Substitutions in a minibinder against a BlaI/MecI family repressor

The target is a BlaI/MecI family transcriptional repressor from Bacteroidota.

Target sequence: MNNVQPTESELEILQVLWQFKKATVRQVHEVLASKRDIGYTTTLKLMQIMTEKKLLKRDTNQRVHIYQPIIGQSSVEQSLMQKIKKNLFRGSTSQLVIGALSSDPISQSELQEIRDYLNSYEKTNHSSNPPKP

Starting minibinder sequence: SEEYNPNVLTKRELRLIIRMANFRIDQARDKIKELRKAMGKKGAAPLVKKQKTLIKKLKRFAKMFQRAVNQ

A model of the two together, with the target as the first chain:
Amino acid sequence: MNNVQPTESELEILQVLWQFKKATVRQVHEVLASKRDIGYTTTLKLMQIMTEKKLLKRDTNQRVHIYQPIIGQSSVEQSLMQKIKKNLFRGSTSQLVIGALSSDPISQSELQEIRDYLNSYEKTNHSSNPPKP
Amino acid sequence: SEEYNPNVLTKRELRLIIRMANFRIDQARDKIKELRKAMGKKGAAPLVKKQKTLIKKLKRFAKMFQRAVNQ
């Protein structure tokens, strides 16, 4: 899983499981259904597919299966942040400006805020789960 | 150069980044609730201000990427 980014639905499920640590399909579904129209069977199928893809692991020792995330929040976020740095911030302010101008001009203070966020994000999340290469 | 870059972020990746920022905003809001419960409103105020500053930065970050998604 270290080289595959989750889909939007998979990230949504991972975020529930990162918050709960472990959960049944029903528990995950209740969170998703509070936010959007999604059926229980759809959530079940997504979580089964995610288990096959090694995004989740499933404990079948109980009658109600319990799922846990294999991949951590820091690992997924670092992978995406690294790609942001490569595409928008190539280690200099000029590269920041060039990468960010794909839509509208961005002020120097806004660019500094992006740089500060990326730096603090890596520091804040480095210790919670070890990143996987 | 920069216009020909195979590492350009896709709309899917931009939406993932926005979702991550929003998740962090939710975590910060939860932290504010925990701080107020543990320390009272006045006692938590400096730490809550720190969390609110983080939320403001995350919202600006998400907004920049949301503009790119909407194009």

Every structure and binding effect described here is computed, not measured.

1. If the starting binder is edited by R19M, it is predicted to bind the target much more strongly. Arg19, in the binder's first helix, lies against target Leu11 and Gln15. Met19 keeps Leu11, adds packing on target Glu8 and Glu12, and makes a backbone hydrogen bond to Gln15. The pose shifts, bringing binder Leu14 onto target Ala100, Phe65 onto target Ile114 and Arg67 into a salt bridge with target Glu110. Despite the nearby acids, this site seems to suit a flexible nonpolar side chain that can cover their carbon stems. The variant becomes the working design.

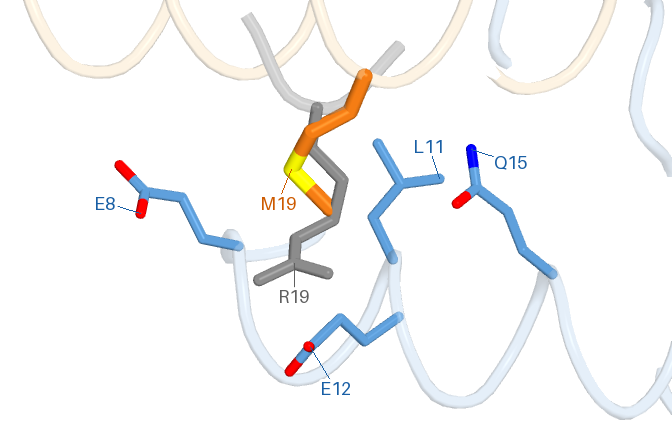
R19M beside target Glu8, Leu11, Glu12 and Gln15, with the old side chain gray, the new one orange and target residues blue. Only one of the repeated predictions is pictured each time, with dashes for its possible hydrogen bonds; the text counts only contacts that most of the models share.

2. Checked in silico, L16E looks like a large downgrade. In the first helix, binder Leu16 nestles among target Gln5, Glu8, Leu11 and Leu80. Glutamate hydrogen-bonds to Gln5 and still meets both leucines, but the binder moves, and its Leu14, Ile17 and Phe61 each lose some packing. The likely cost is placing a charge against nonpolar side chains. Leu16 stays.

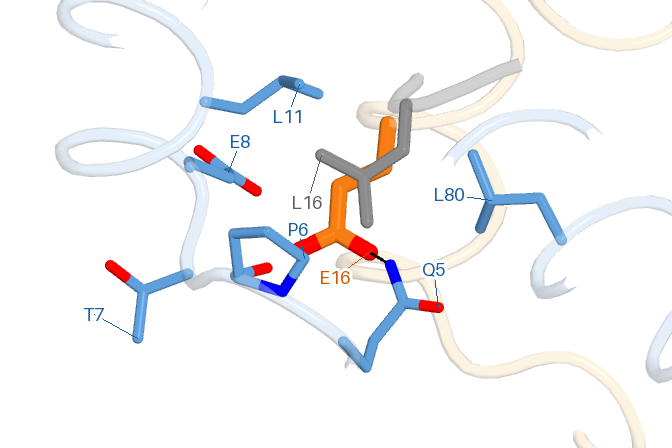
L16E among target Gln5, Glu8, Leu11 and Leu80.

3. Here E2T, L14Y and Q71W together keep predicted binding about steady. Binder position 2 has no lasting contact in either form. Position 14 trades target Ala100 for Leu96, and position 71 goes from grazing target Leu101 to resting on Gly99. Binder Arg12 also loses its hydrogen bonds to the target backbone. The larger rings appear to rearrange contacts without net benefit, and none of the substitutions is kept.

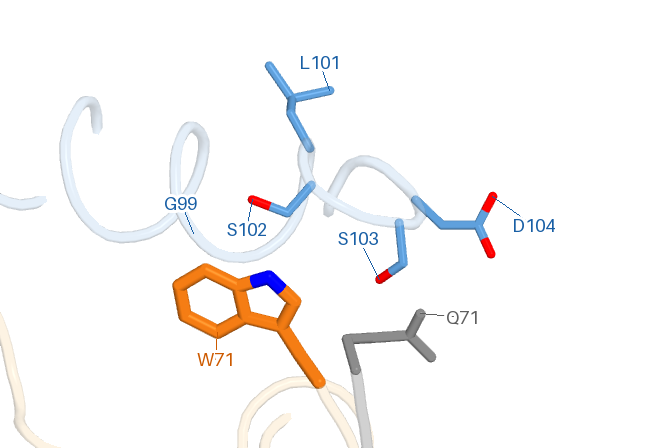
Q71W near target Gly99, Leu101 and Asp104.

4. For binding to the target, the combination of I17L, F23L and A68T is predicted to be highly detrimental. In the working design, Ile17 touches target Leu80 and Ile84, Phe23 covers target Gln15, Trp18 and Gln73, and Ala68 meets target Leu101. The variant cannot be placed reliably on the target, so contacts cannot explain the loss or assign it to one substitution. The working design stands.

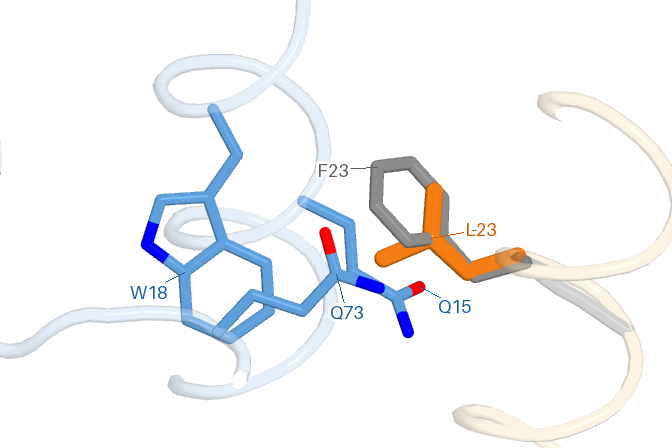
F23L laid onto the earlier design's pose, with target Gln15, Trp18 and Gln73.

5. With N7S, the binder is expected to bind about as strongly as before. Asn7, in the binder's opening loop, makes a backbone hydrogen bond to target Asn87, whereas serine only brushes target Asn87 and Gln95. That particular bond appears dispensable. Asn7 is retained.

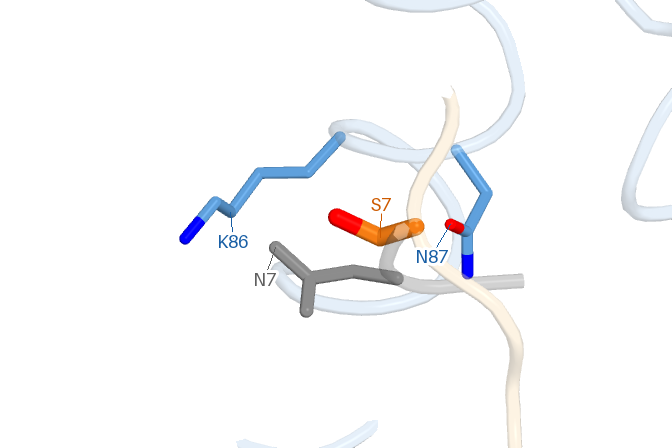
N7S beside target Lys86 and Asn87.

6. An in silico check of E13D points to an upgrade. Both glutamate and aspartate at this first-helix position lie against target Lys83 and form a salt bridge with it. Aspartate is one carbon shorter and may give up less freedom in holding that pair, but the unchanged contacts do not explain the gain. E13D joins R19M in the working design.

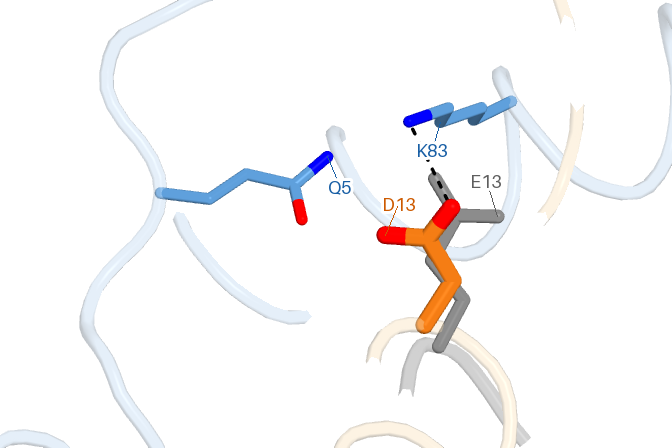
E13D with target Gln5 and Lys83.

7. Here F23E sharply lowers predicted binding. The ring of binder Phe23 spans target Gln15, Trp18 and Gln73, while glutamate reaches only Gln15. A broad aromatic face probably suits the tryptophan and its flanking glutamines far better than a small charged group that prefers water. A new backbone hydrogen bond from binder Leu9 to target Asn87 does not make up the difference, and Phe23 stays.

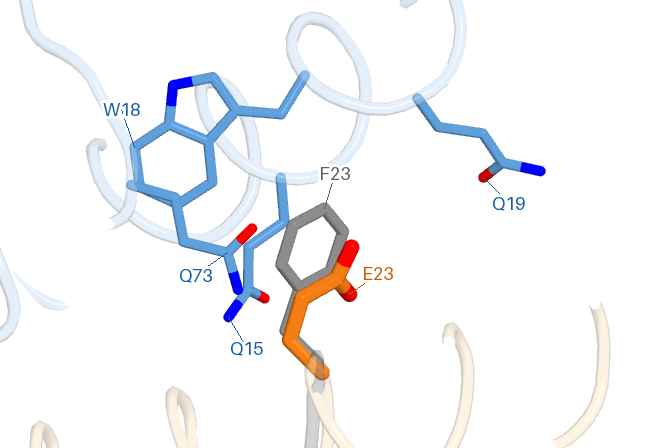
F23E facing target Gln15, Trp18, Gln19 and Gln73.

8. For modelled binding, R24P is severely detrimental. Binder Arg24 forms a salt bridge with target Glu77, and the proline variant has no dependable bound arrangement. Proline removes the charge and also lacks the backbone hydrogen that a helix needs, so it may distort the first helix. This step cannot separate those effects. Arg24 is kept.

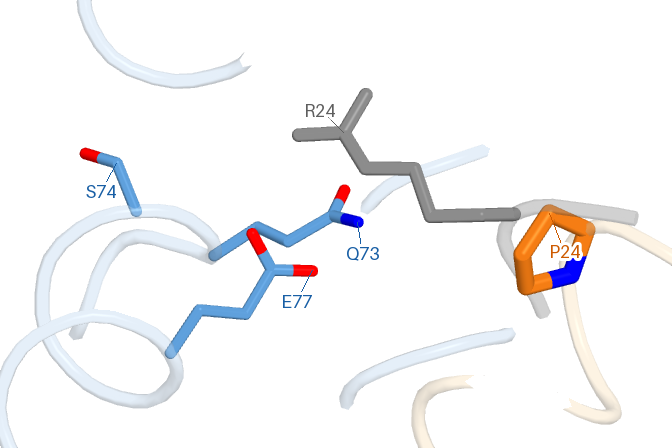
R24P near target Gln73, Ser74 and Glu77.

9. If the working design takes A68Y, its predicted binding is about the same. In the second helix, Ala68 touches target Leu101, while tyrosine reaches target Ile106 instead. Along that helix, binder Arg60 loses its salt bridge to target Glu113, Met64 leaves target Glu110, and Phe65 leaves target Ile84. The gains and losses may simply cancel. Ala68 remains.

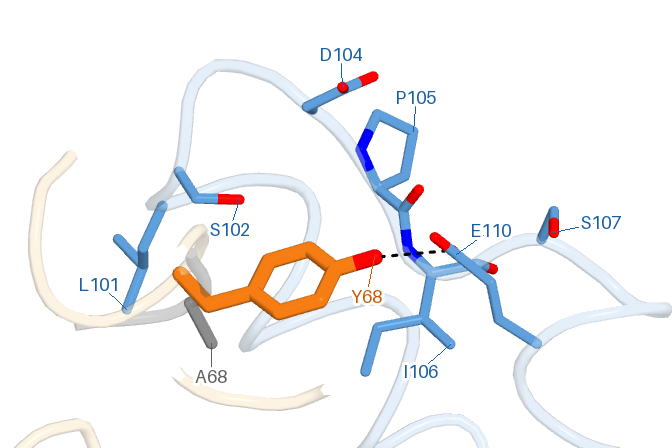
A68Y near target Leu101, Ile106 and Glu110.

10. Checked computationally, R67K looks like a wash. Arg67, in the binder's second helix, forms salt bridges with target Asp104 and Glu110. Lysine keeps the charge but finds no stable partner, which suggests that these bridges contribute little, as is common for ion pairs open to water. The working design keeps Arg67.

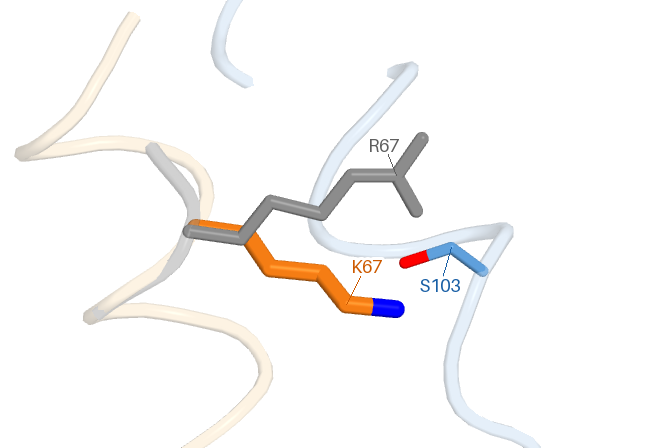
R67K near target Ser103, with the old binder laid onto the new pose.

11. Here L9G, L14D and D30P together lower computed binding. Binder Leu9 had rested on target Lys83, Ile84, Asn87 and Leu96, while binder Leu14 and Asp30 only skimmed target Ala100 and Gln19, respectively. None of the replacements holds a contact, and the shifted pose puts binder Arg12 near the like charge of target Lys83. Losing the loop's leucine is a plausible cause, but so is putting proline in a helix. All three are dropped.

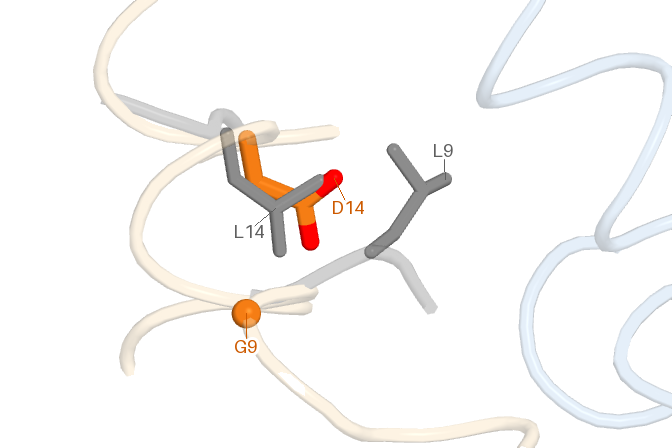
L9G and L14D, with the old binder laid onto the new pose and no target residue close enough to draw.

12. For binding to the target, M20Q is predicted to be neutral. Binder Met20 sits against target Leu11, Trp18, Val76 and Glu77. Glutamine keeps only the Glu77 packing but hydrogen-bonds to target Gln15 and Glu77. Those polar bonds may repay the lost nonpolar contact at this chemically mixed site. Met20 stays.

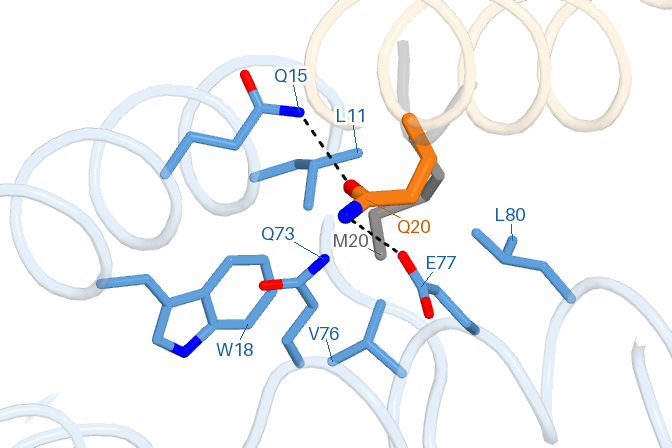
M20Q among target Leu11, Gln15, Trp18, Val76 and Glu77.

13. Edited by L58F, the binder is expected to hold the target about as strongly. Leucine and phenylalanine at this second-helix position both lean on target Tyr117. The ring finds no additional partner, which may be why it adds nothing. Leu58 is retained.

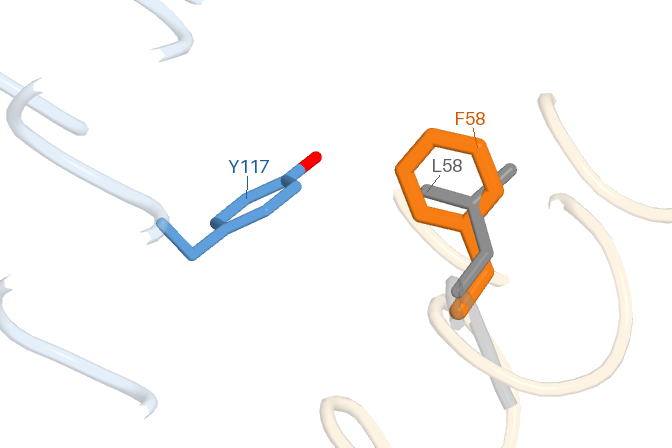
L58F beside target Tyr117.

14. In silico, M20L looks like an even trade. Leucine preserves methionine's contacts with target Leu11, Val76 and Glu77 but does not reach Trp18. Nearby, binder Asp13 replaces Leu16 against target Leu80. As with glutamine, contact between position 20 and the target's tryptophan seems optional. The working design is unchanged.

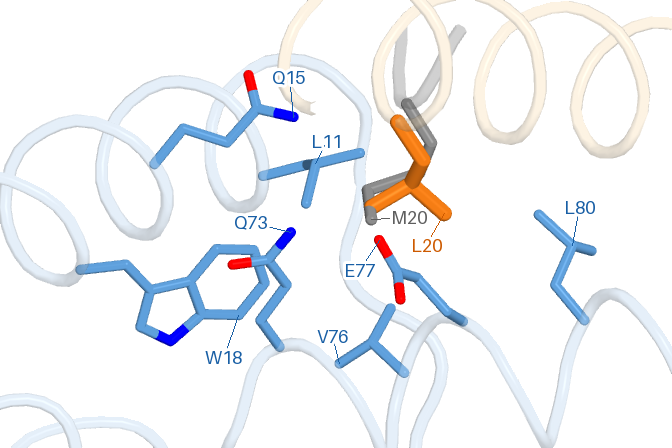
M20L among target Leu11, Trp18, Val76, Glu77 and Leu80.

15. Here I17S, F61Y and M64N together raise predicted binding. Binder Ile17 had pressed on target Leu80 and Ile84, which serine only grazes. In the second helix, Phe61 had packed against target Met81 and Tyr117, and Met64 against target Glu110 and Ile114. Now Tyr61 lightly touches target Met81 and Ile84, and Asn64 just reaches target Ala100. Binder Pro6 gains a backbone hydrogen bond to target Asn87. With packing reduced at every substituted position, the contacts do not readily explain the improvement, and no single change can take credit. All three enter the working design.

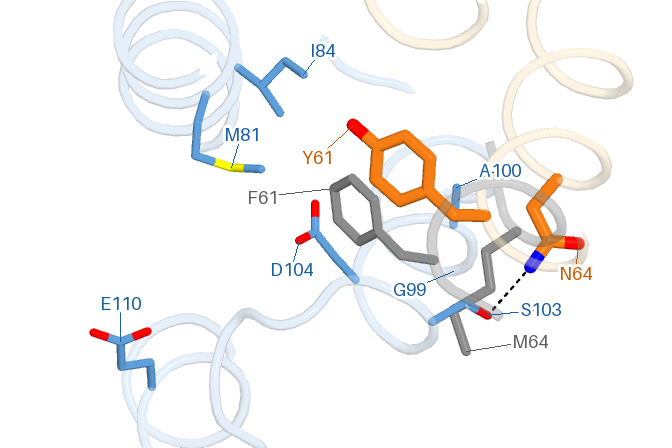
F61Y and M64N near target Met81, Ile84, Ala100 and Glu110.

16. For predicted binding, R12E is neutral. Binder Arg12 by now makes only glancing contact with target Thr7, and glutamate sits near the like charge of target Glu8. The pose shifts, and binder Tyr4, Asn5 and Pro6 each give up an interaction. These changes look unfavorable, so the contacts do not account for the even result. Arg12 stays.

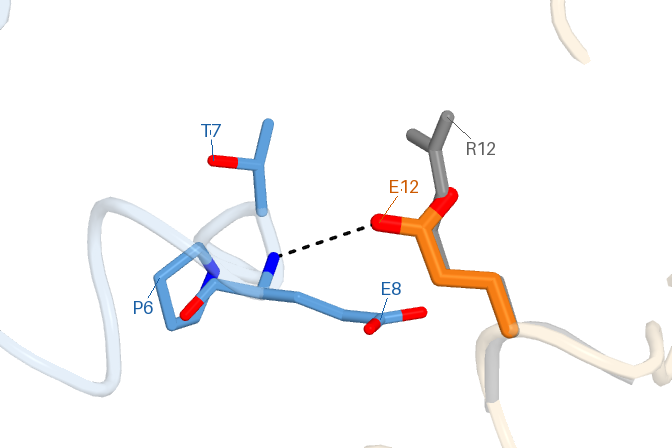
R12E beside target Pro6, Thr7 and Glu8.

17. If the binder carries R60H, it is modelled to bind about as strongly. Arg60 has no persistent target partner in the current working design. Histidine lies against target Asp104 and hydrogen-bonds to it, but that bond may be worth little more than the bonds to water it replaces. The substitution is not carried forward.

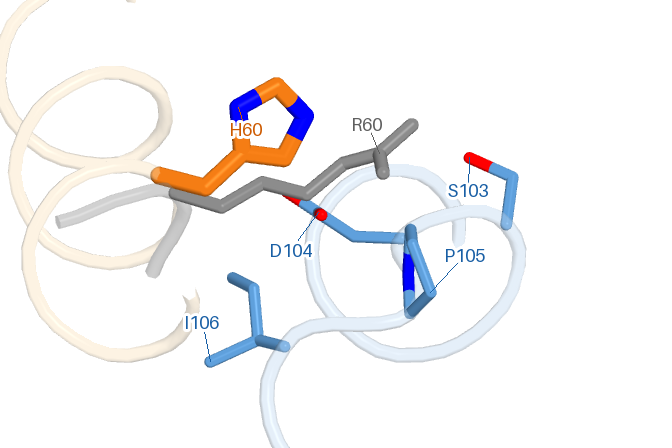
R60H near target Ser103, Asp104, Pro105 and Ile106.

18. Checked in silico, Y4N, M20R and F23V together look like a major downgrade. Binder Tyr4 had rested on target Gln5 and Lys83, while binder Met20 and Phe23 shared the surface around target Trp18. No trustworthy pose emerges for the variant. Removing the Phe23 ring is a reasonable suspect given step 7, but the new charge at position 20 and the lost tyrosine could also contribute. None is kept.

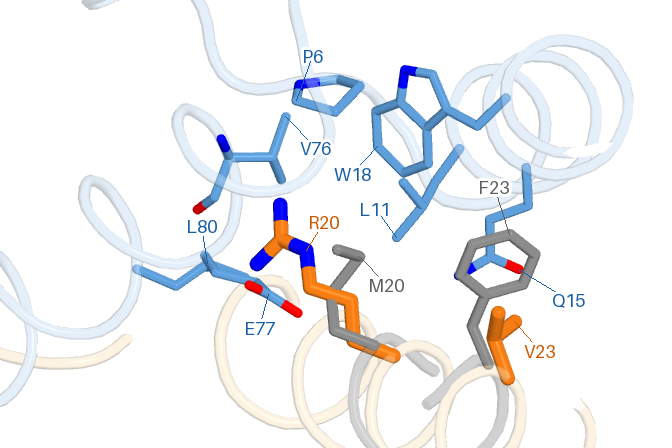
M20R and F23V laid onto the earlier design's pose, with target Leu11, Gln15, Trp18, Val76 and Glu77.

19. Here Q27S, F65I and A68I greatly lower predicted binding. Binder Gln27 had hydrogen-bonded to target Gln73, and Phe65 had lain on target Ile84; neither replacement keeps a steady contact. Position 68 goes from skimming target Leu96 and Val97 to packing against Leu111 and Ile114. The binder shifts, and its Met19 loses both target Glu12 and the backbone bond to Gln15. The set may pull the first helix out of its preferred position, though no one substitution can be blamed. The working design stands.

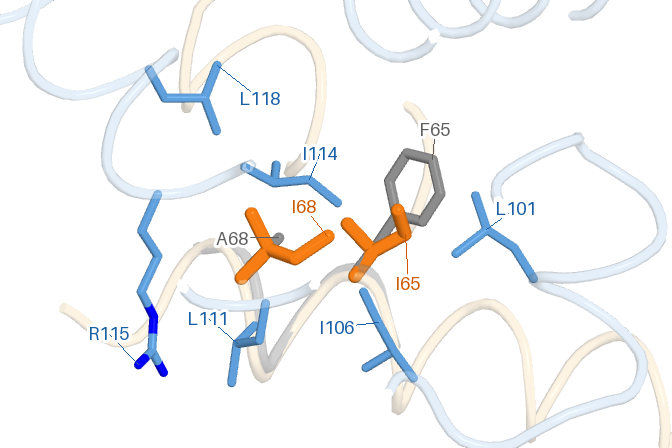
A68I and F65I near target Leu101, Leu111 and Ile114, with the old binder laid onto the new pose.

The best design overall comes from step 15 and carries E13D, I17S, R19M, F61Y and M64N. It is predicted to bind far better than the starting design, and its interface is modelled with confidence.

Final sequence: SEEYNPNVLTKRDLRLSIMMANFRIDQARDKIKELRKAMGKKGAAPLVKKQKTLIKKLKRYAKNFQRAVNQ

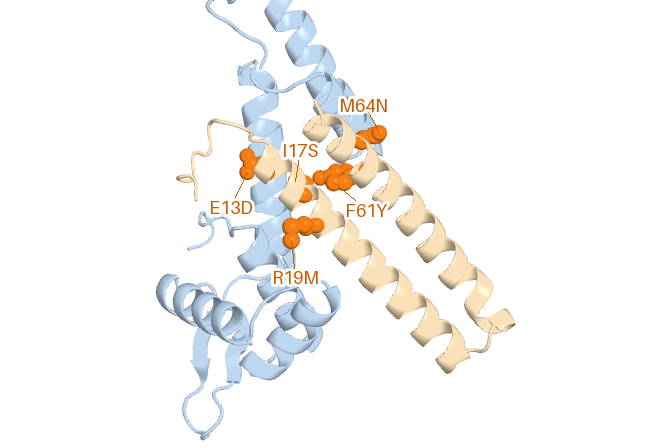
The whole final complex, with the target pale blue, the binder pale orange and side chains that differ from the start as orange spheres.

The predictions favor a binder whose first helix lays nonpolar side chains across target Leu11, Trp18, Val76 and Leu80. The clearest preferences are leucine over glutamate at binder position 16, methionine over arginine at 19, and phenylalanine at 23, where every variant lacking the ring fares far worse, although only F23E isolates that position. Position 20 is more forgiving, accepting methionine, leucine or glutamine.

Around that core, the predictions favor aspartate over glutamate at binder position 13, opposite target Lys83. The best model also pairs binder Arg24 with target Glu77 and binder Gln27 with target Gln73. Its opening loop makes backbone hydrogen bonds to target Lys83 and Asn87 and sets Leu9 against target Ile84. The second helix packs firmly only through Phe65, also on target Ile84, and single substitutions at binder positions 58, 60, 67 and 68 make little predicted difference. Binder Ser17, Tyr61 and Asn64 are supported only as a set.

The predictions argue against glutamate at binder positions 16 and 23 and against proline within the first helix. They also suggest caution in replacing binder Leu9, Gln27 or Phe65, though that evidence comes only from combined substitutions.